# Side-chain requirements of a minibinder for a Streptomyces phage tail assembly protein

The target was a phage tail assembly protein from an unclassified Streptomyces, and the sequence used may represent a single domain of it.

Target sequence: MASYSLDDIRTAAEARYGSTDIDLGAETVRLLNPLRLPKERRDQLAKLQDRMSAEDADQELLLSEAIRLVAERPTSADALLEAVSGDLALLAEIFDAYGRSTQLGEASASAA

The binding site was largely helical. Target residues including Leu45, Met52, Leu63, Leu88 and Phe95 formed a hydrophobic surface, accompanied by the polar groups of Gln49, Ser53, Gln59, Asp96, Gln103 and Glu106. The starting binder was a 64-residue minibinder with two helices.

Starting sequence: DNSDKPLARVLLLYFKYLTKYLLSLGSDSEEERREAREAYEKAKEAMPKQVAKYEAEKKKKKKQ

Backbone model:
């Protein structure tokens, strides 16, 4: 007989569909694996993805929308963007961490 | 300005293709998964190159 607590189930889900936590001191911003997003937000993500390739795209707006869309709390995106303060190299480090975290969950989800 | 735009575009494409790839893992289409993976890998390769250019432009501007 196997018995699992809800905390055990949450821990397994976090290991499989990892999030990225960025500690700003005053708050921690959590960016979610896209597979954990509700369908409505996944649909919004698909529309955003189409806009990201447009040559006349408003790059700053789209980057902020991207972070808001995957943030567990969308208002946390404003705090993260403020902390980055326009330094795109810092944002690149955040995206790299996000890619690494979600690929660990992706490997678990693939069950290879 | 000029250095900002190339890195911002690379970041947008990185996010686009990373998330498309991750979502493709739920697809039945092996072709879709493979294409999404390849696009993500190309976008990922572009990021460190563009960061290096961005940092070099900042240093050049600071010295001038």

All structures and outcomes were computed rather than measured, with each effect judged by comparing predicted interfaces. In every round, mutations were made in the best design so far, termed the parent, and the variant was compared with it.

## 1. F15M

F15M performed about as well as the starting design in silico and was not kept. Binder Phe15, in the middle of helix 1, had nestled among target Leu45, Met52, Ala66, Val70 and Phe95. Methionine kept only Phe95 from this group but reached target Tyr98, while binder Leu13 gained contact with target Ser53. A flexible hydrophobic side chain could apparently stand in for the ring.

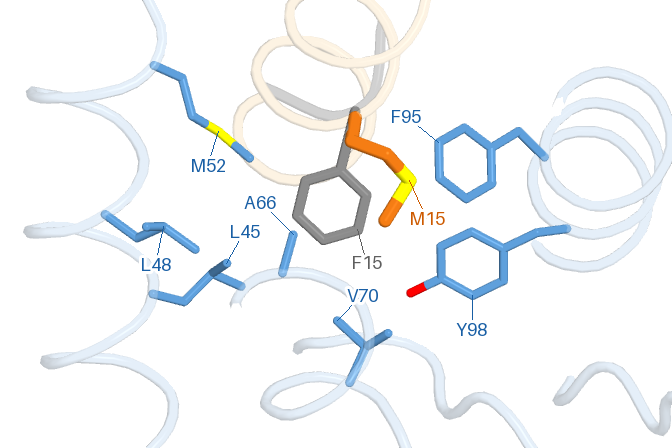
F15M among target Leu45, Met52, Ala66, Val70, Phe95 and Tyr98, with the old side chain gray, the new one orange and target residues blue. Only one of the repeated predictions is pictured each time, with dashes for its possible hydrogen bonds; the text counts only contacts that most of the models share.

## 2. A8G

The calculation favored A8G, and this variant became the parent. Binder Ala8, early in helix 1, had rested against target Gln59, whereas glycine only grazed Gln59, Leu63 and Leu88. New contacts appeared between binder Leu11 and target Leu63, and between binder Leu23 and target Leu35. Glycine usually costs helix stability, but removing the methyl group may have let this helix settle closer to the target.

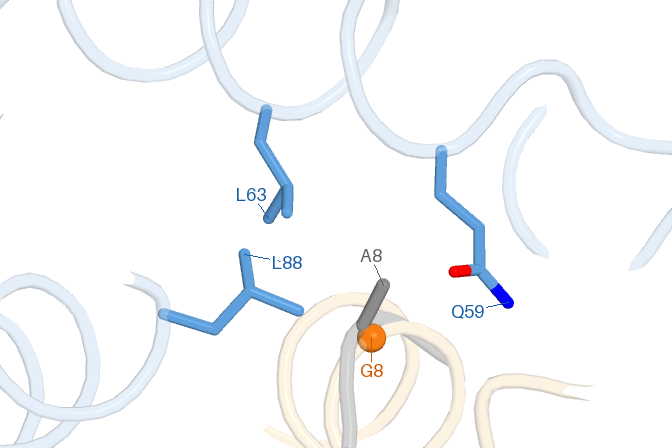
A8G beside target Gln59, Leu63 and Leu88.

## 3. F15D/Y21F

F15D/Y21F underperformed by a wide margin in silico and was discarded. The variant could not be placed reliably on the target, so its contacts were unknown. In the parent, binder Phe15 occupied a hydrophobic pocket and Tyr21 hydrogen-bonded to target Glu106. Burying a carboxylate in that pocket would probably be costly, and phenylalanine lacks the hydroxyl needed for the bond, but the two effects were not separated.

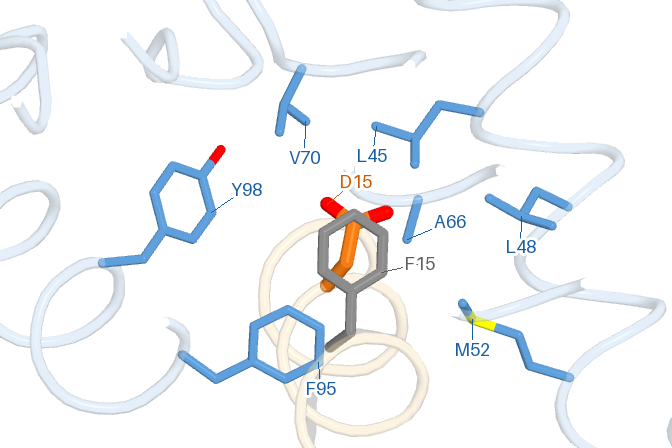
F15D, with the variant laid onto the earlier design's pose, among target Leu45, Met52, Val70 and Phe95.

## 4. L22N/Y40F/K62A

The calculation was indifferent to L22N/Y40F/K62A, and the parent stood. Binder Leu22 had lain against target Pro34 and Thr102; asparagine kept the former contact and hydrogen-bonded to the latter. On helix 2, replacing Tyr40 with phenylalanine removed both its hydrogen bond and its packing with target Gln103. Binder position 62 had no stable partner before or after. The changes may each have been minor, or may have cancelled.

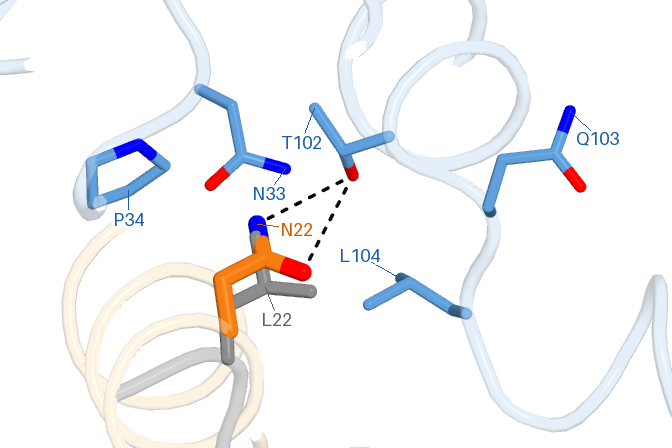
L22N near target Asn33, Pro34, Thr102 and Gln103.

## 5. K5R/P6K/K62A

K5R/P6K/K62A outperformed the parent in silico, and all three mutations were carried forward. Binder Arg5 made the same backbone hydrogen bond to target Gln59 as lysine had, and positions 6 and 62 remained without lasting contacts. Elsewhere, binder Met47 regained a contact with target Asp96 lost in round 2, and binder Glu55 no longer lay near the similarly charged target Asp87. Against this, binder Leu11 lost target Leu63, and binder Tyr54 lost its hydrogen bond to the backbone of target Leu88. Reduced repulsion, or a more regular helix without proline, might explain the gain, but no single mutation could be credited.

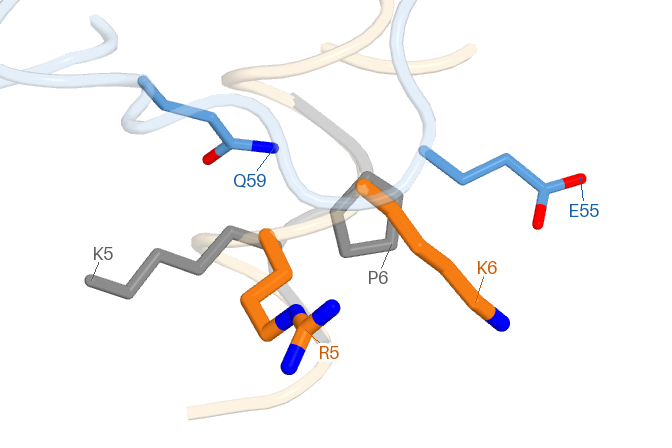
K5R and P6K with target Glu55 and Gln59.

## 6. Y40F/A52P

Y40F/A52P was disfavored by the calculation and dropped. Binder position 40 again lost its hold on target Gln103, and binder Asp4 lost contact with target Leu88. Position 52 engaged the target in neither design. Since Y40F had been tolerated in round 4, suspicion fell on the proline, which lacks a backbone amide hydrogen and may have distorted helix 2, although it was not tested alone.

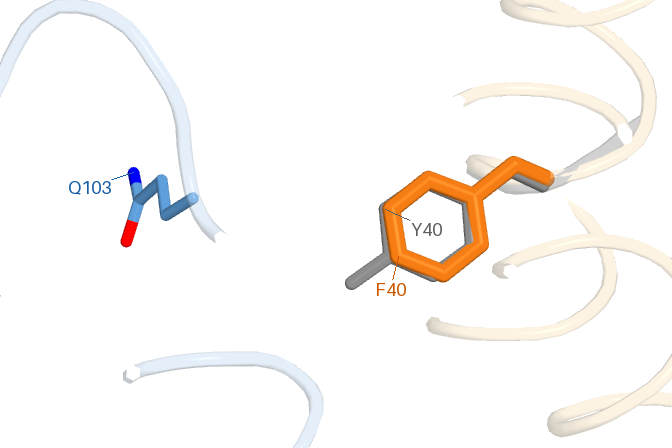
Y40F next to target Gln103.

## 7. K63A

K63A made no appreciable difference in silico and was not adopted. Neither lysine nor alanine made persistent target contact from this position at the end of binder helix 2, suggesting that its charge mattered little to the interface.

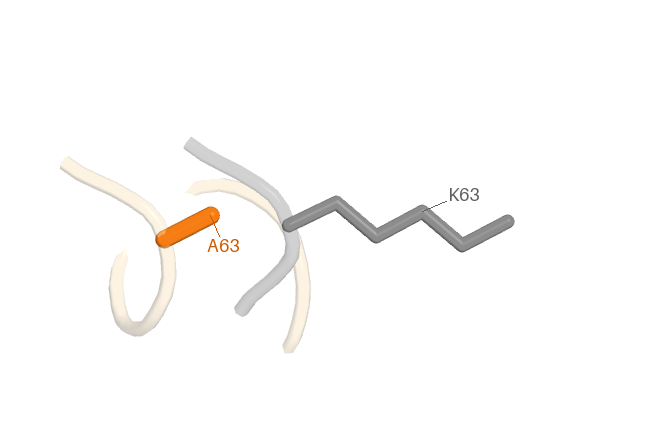
K63A, with no target residue close enough to be drawn.

## 8. E35K

With E35K, the design came out level in the calculation, leaving the parent unchanged. Binder position 35, on helix 2, stayed clear of the target with either charge. Binder Leu23 picked up a contact with target Arg42, without evident benefit.

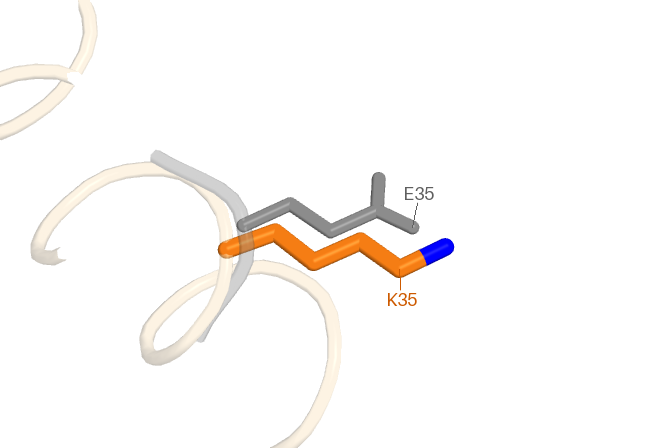
E35K, with no target residue within drawing range.

## 9. L13M/E45K

L13M/E45K was neither favored nor disfavored, and was set aside. Binder Leu13 had only brushed target Met52 and Ser53, whereas methionine settled against Met52; position 45 had no stable partner in either form. Gains elsewhere, including binder Leu11 against target Leu63, came with the loss of binder Lys16 against target Met52 and binder Asp4 against target Leu88. Packing seemed to have been redistributed rather than improved.

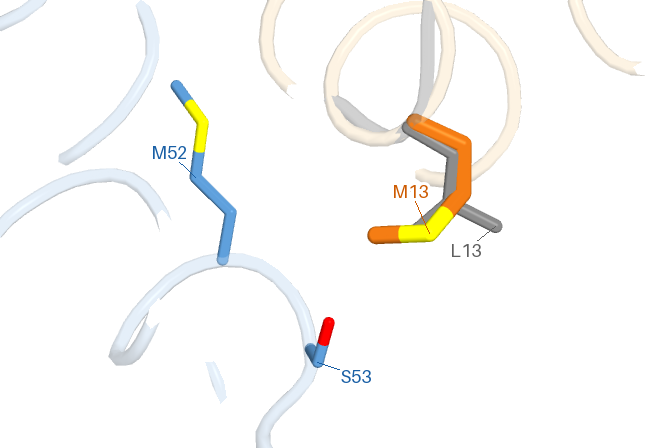
L13M alongside target Met52 and Ser53.

## 10. P48H

P48H roughly matched the parent in silico and was not retained. Binder Pro48, on helix 2, had made no lasting target contact, while histidine lay against target Asp96 and hydrogen-bonded to it. The added bond may have done little because exposed polar groups give up comparable bonds to water when they pair.

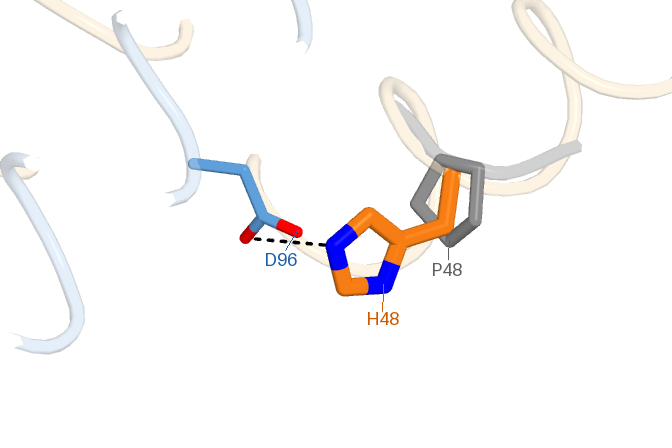
P48H with target Asp96.

## 11. L13D/L25M

The calculation showed no clear preference for L13D/L25M, so the parent remained. Aspartate lost the light contact of binder Leu13 with target Met52 and Ser53, and methionine lost that of binder Leu25 with target Glu106. Among other shifts, binder Arg9 formed hydrogen bonds to the backbone of target Met52 and Ala54. Either these leucines contributed little, or the new bonds compensated.

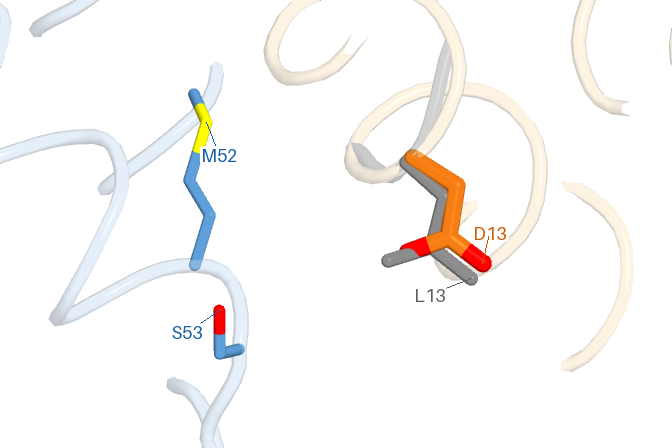
L13D near target Met52 and Ser53.

## 12. G26A/Q50R

G26A/Q50R was favored by the calculation and became the new parent. Binder Gly26, at the end of helix 1, had no stable target contact, and alanine only just reached target Leu35. Position 50, on helix 2, had no steady partner as glutamine or arginine. The contacts thus did not explain the gain. Alanine's greater helix propensity may have helped, but its effect was not isolated from that of the arginine.

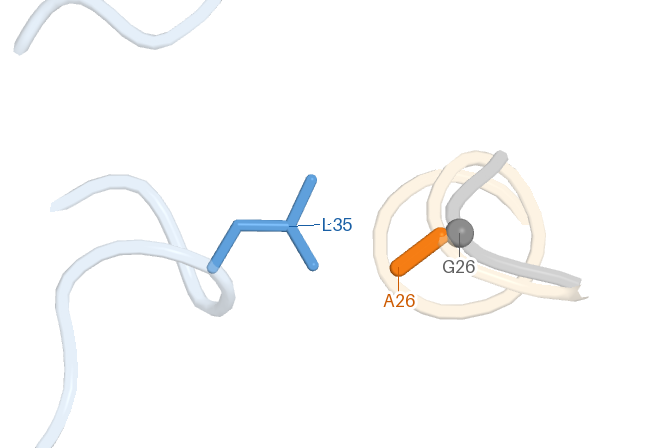
G26A beside target Leu35.

## 13. L7R/K16E

In silico, L7R/K16E underperformed the parent severely and was rejected. Binder Leu7 had sat against target Leu88, which arginine scarcely reached. Glutamate at position 16 preserved lysine's contacts with target Gln49 and Met52, as well as a hydrogen bond to Ser53. The salt bridge from binder Arg37 to target Glu106 disappeared, as did the contact of binder Met47 with target Asp96. Poorer hydrophobic packing at position 7, charge reversal at 16, or both could have been responsible.

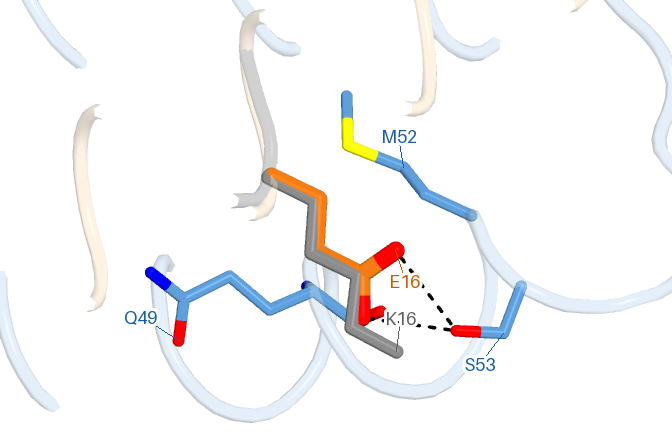
K16E with target Gln49, Met52 and Ser53.

## 14. G8E/R37S

G8E/R37S left the computed outcome essentially unchanged and was not carried forward. Where binder Gly8 had skimmed the surface, glutamate contacted target Gln59, Leu63 and Leu88 and hydrogen-bonded to Gln59, but also approached the negative charge of Glu60. Serine at binder position 37 gave up the salt bridge to target Glu106. Target Leu88 lost binder Leu11 and gained Tyr54. The new interactions may have balanced these costs.

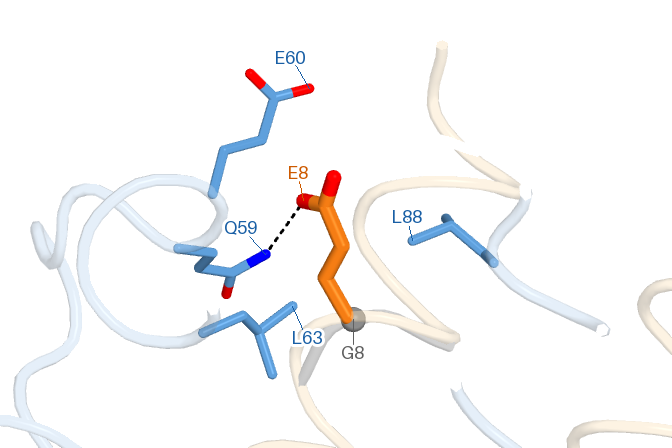
G8E among target Gln59, Glu60, Leu63 and Leu88.

## 15. G8L

The calculation disfavored G8L, and glycine was kept. Leucine pressed against target Gln59, Glu60 and Leu88, making fuller contact than glycine had. However, binder Arg5 lost its backbone hydrogen bond to target Gln59, binder Leu11 lost target Leu88, and the Arg37 salt bridge broke. Taken with rounds 2 and 14, this suggested that a side chain here disturbed the seating of helix 1, a cost that glutamate may have repaid through its hydrogen bond.

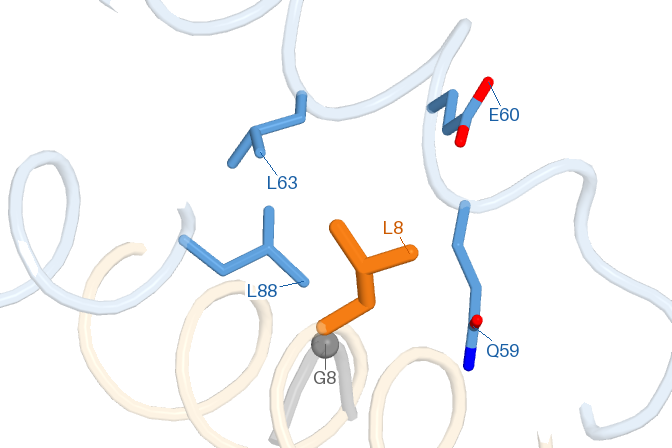
G8L among target Gln59, Glu60, Leu63 and Leu88.

## 16. K16F

K16F was strongly disfavored in silico and was discarded. Like binder Lys16, phenylalanine lay against target Gln49 and Met52, but it could not hydrogen-bond to Ser53. A rigid, nonpolar ring probably suited this partly polar patch poorly. The bond might not be the whole explanation, since glutamate had kept it in the double mutant that fared badly in round 13.

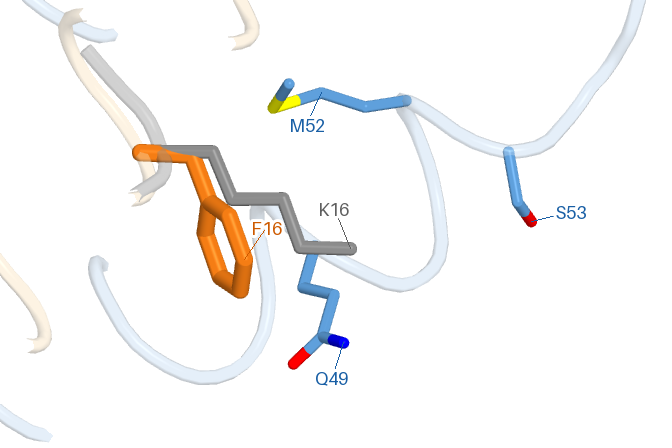
K16F next to target Gln49, Met52 and Ser53.

## 17. Y14L

Y14L underperformed in silico, so tyrosine stayed. The ring of binder Tyr14 had leaned on target Phe95, with which leucine made only slight contact. Target Glu106 also lost its hydrogen bond from binder Tyr21 and its salt bridge with Arg37. New hydrogen bonds from binder Tyr54 to target Asp87 and the Leu88 backbone did not make up the difference. The aromatic contact may have helped position the binder as a whole.

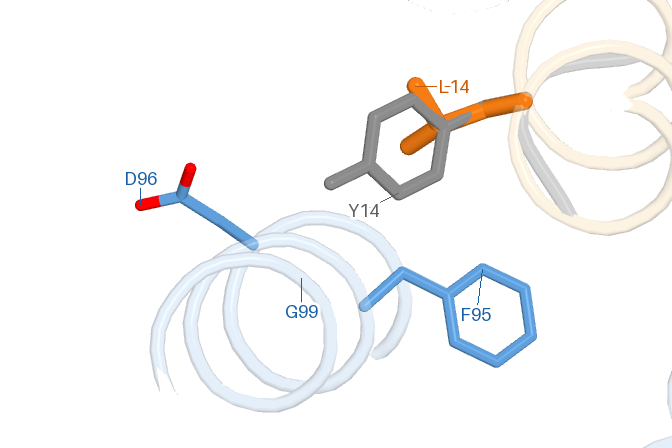
Y14L beside target Phe95, Asp96 and Gly99.

## 18. L22N

On its own, L22N was on a par with the parent in the calculation and was not kept. As in round 4, asparagine preserved leucine's contact with target Pro34 and exchanged packing against Thr102 for a hydrogen bond. Binder Tyr40 lost its hydrogen bond to target Gln103. Position 22 appeared to accept either chemistry, plausibly because threonine offers both a methyl and a hydroxyl group.

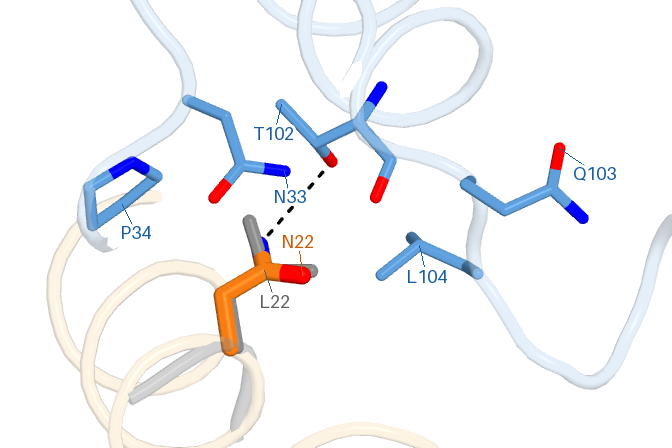
L22N with target Asn33, Pro34, Thr102 and Gln103.

## 19. L11W/L13H/K16I

L11W/L13H/K16I was heavily disfavored by the calculation and was rejected. No trustworthy placement on the target emerged. In the parent, binder Leu11 fitted among target Leu88, Leu91, Ala92 and Phe95, while binder Leu13 touched target Ser53 and Lys16 hydrogen-bonded to it. Tryptophan may have been too large for that space, and isoleucine has no polar side-chain group, but the loss could not be assigned to any one mutation.

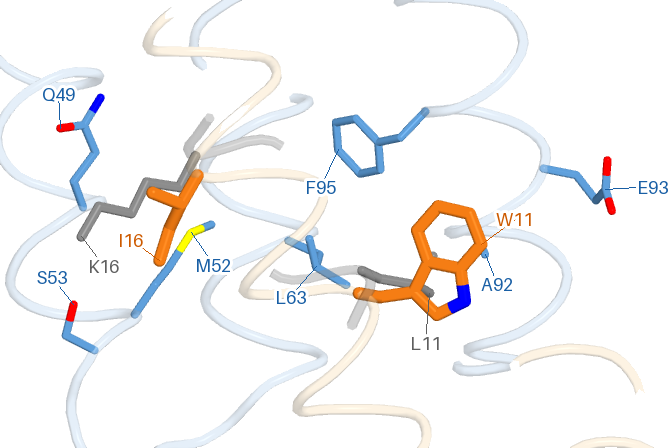
L11W and K16I with target Gln49, Met52, Ser53, Leu63, Ala92 and Phe95.

## The resulting design and the target's preferences

The best design overall was that of round 12. It carried K5R/P6K/A8G/G26A/Q50R/K62A, far outperformed the starting design in silico, and had a confidently predicted interface.

Final sequence: DNSDRKLGRVLLLYFKYLTKYLLSLASDSEEERREAREAYEKAKEAMPKRVAKYEAEKKKKAKQ

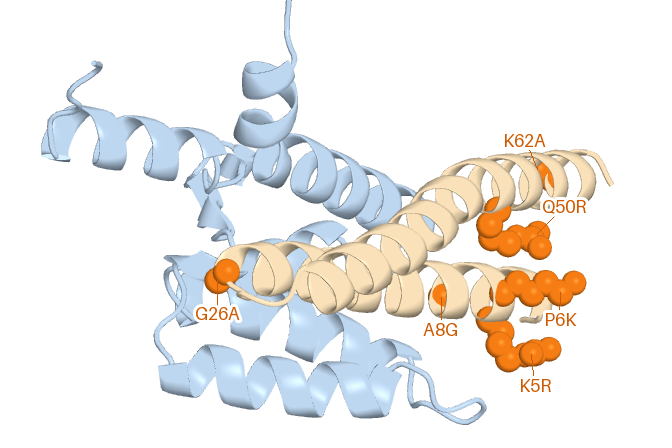
The final complex, with the target pale blue, the binder pale orange and side chains that differ from the start as orange spheres.

Helix 1 carried most of the modelled interface. The predictions favored keeping its hydrophobic face, with binder Leu7 and Leu11 on the target surface around Leu88, Leu12 against target Met52, Leu62 and Leu63, and Leu18 by target Tyr98, although positions 12 and 18 were never varied. Around target Phe95, they preferred tyrosine to leucine at binder position 14 and accepted phenylalanine or methionine at 15. They favored glycine over alanine or leucine at position 8, and strongly favored lysine over phenylalanine at 16, facing target Gln49 and Ser53. Position 22 took leucine or asparagine. Binder Tyr21, Arg37 and Tyr40 supplied polar contacts to target Glu106 and Gln103, though none was shown to be essential.

The predictions argued against hydrophobic bulk at binder positions 8 and 16 and against losing the ring at 14. Less certainly, because these mutations came in combinations, they argued against charge at 7 or 15, an acid at 16, tryptophan at 11 and proline at 52. Overall, they favored an intact hydrophobic face on a closely seated helix, while added contacts at its margins brought little.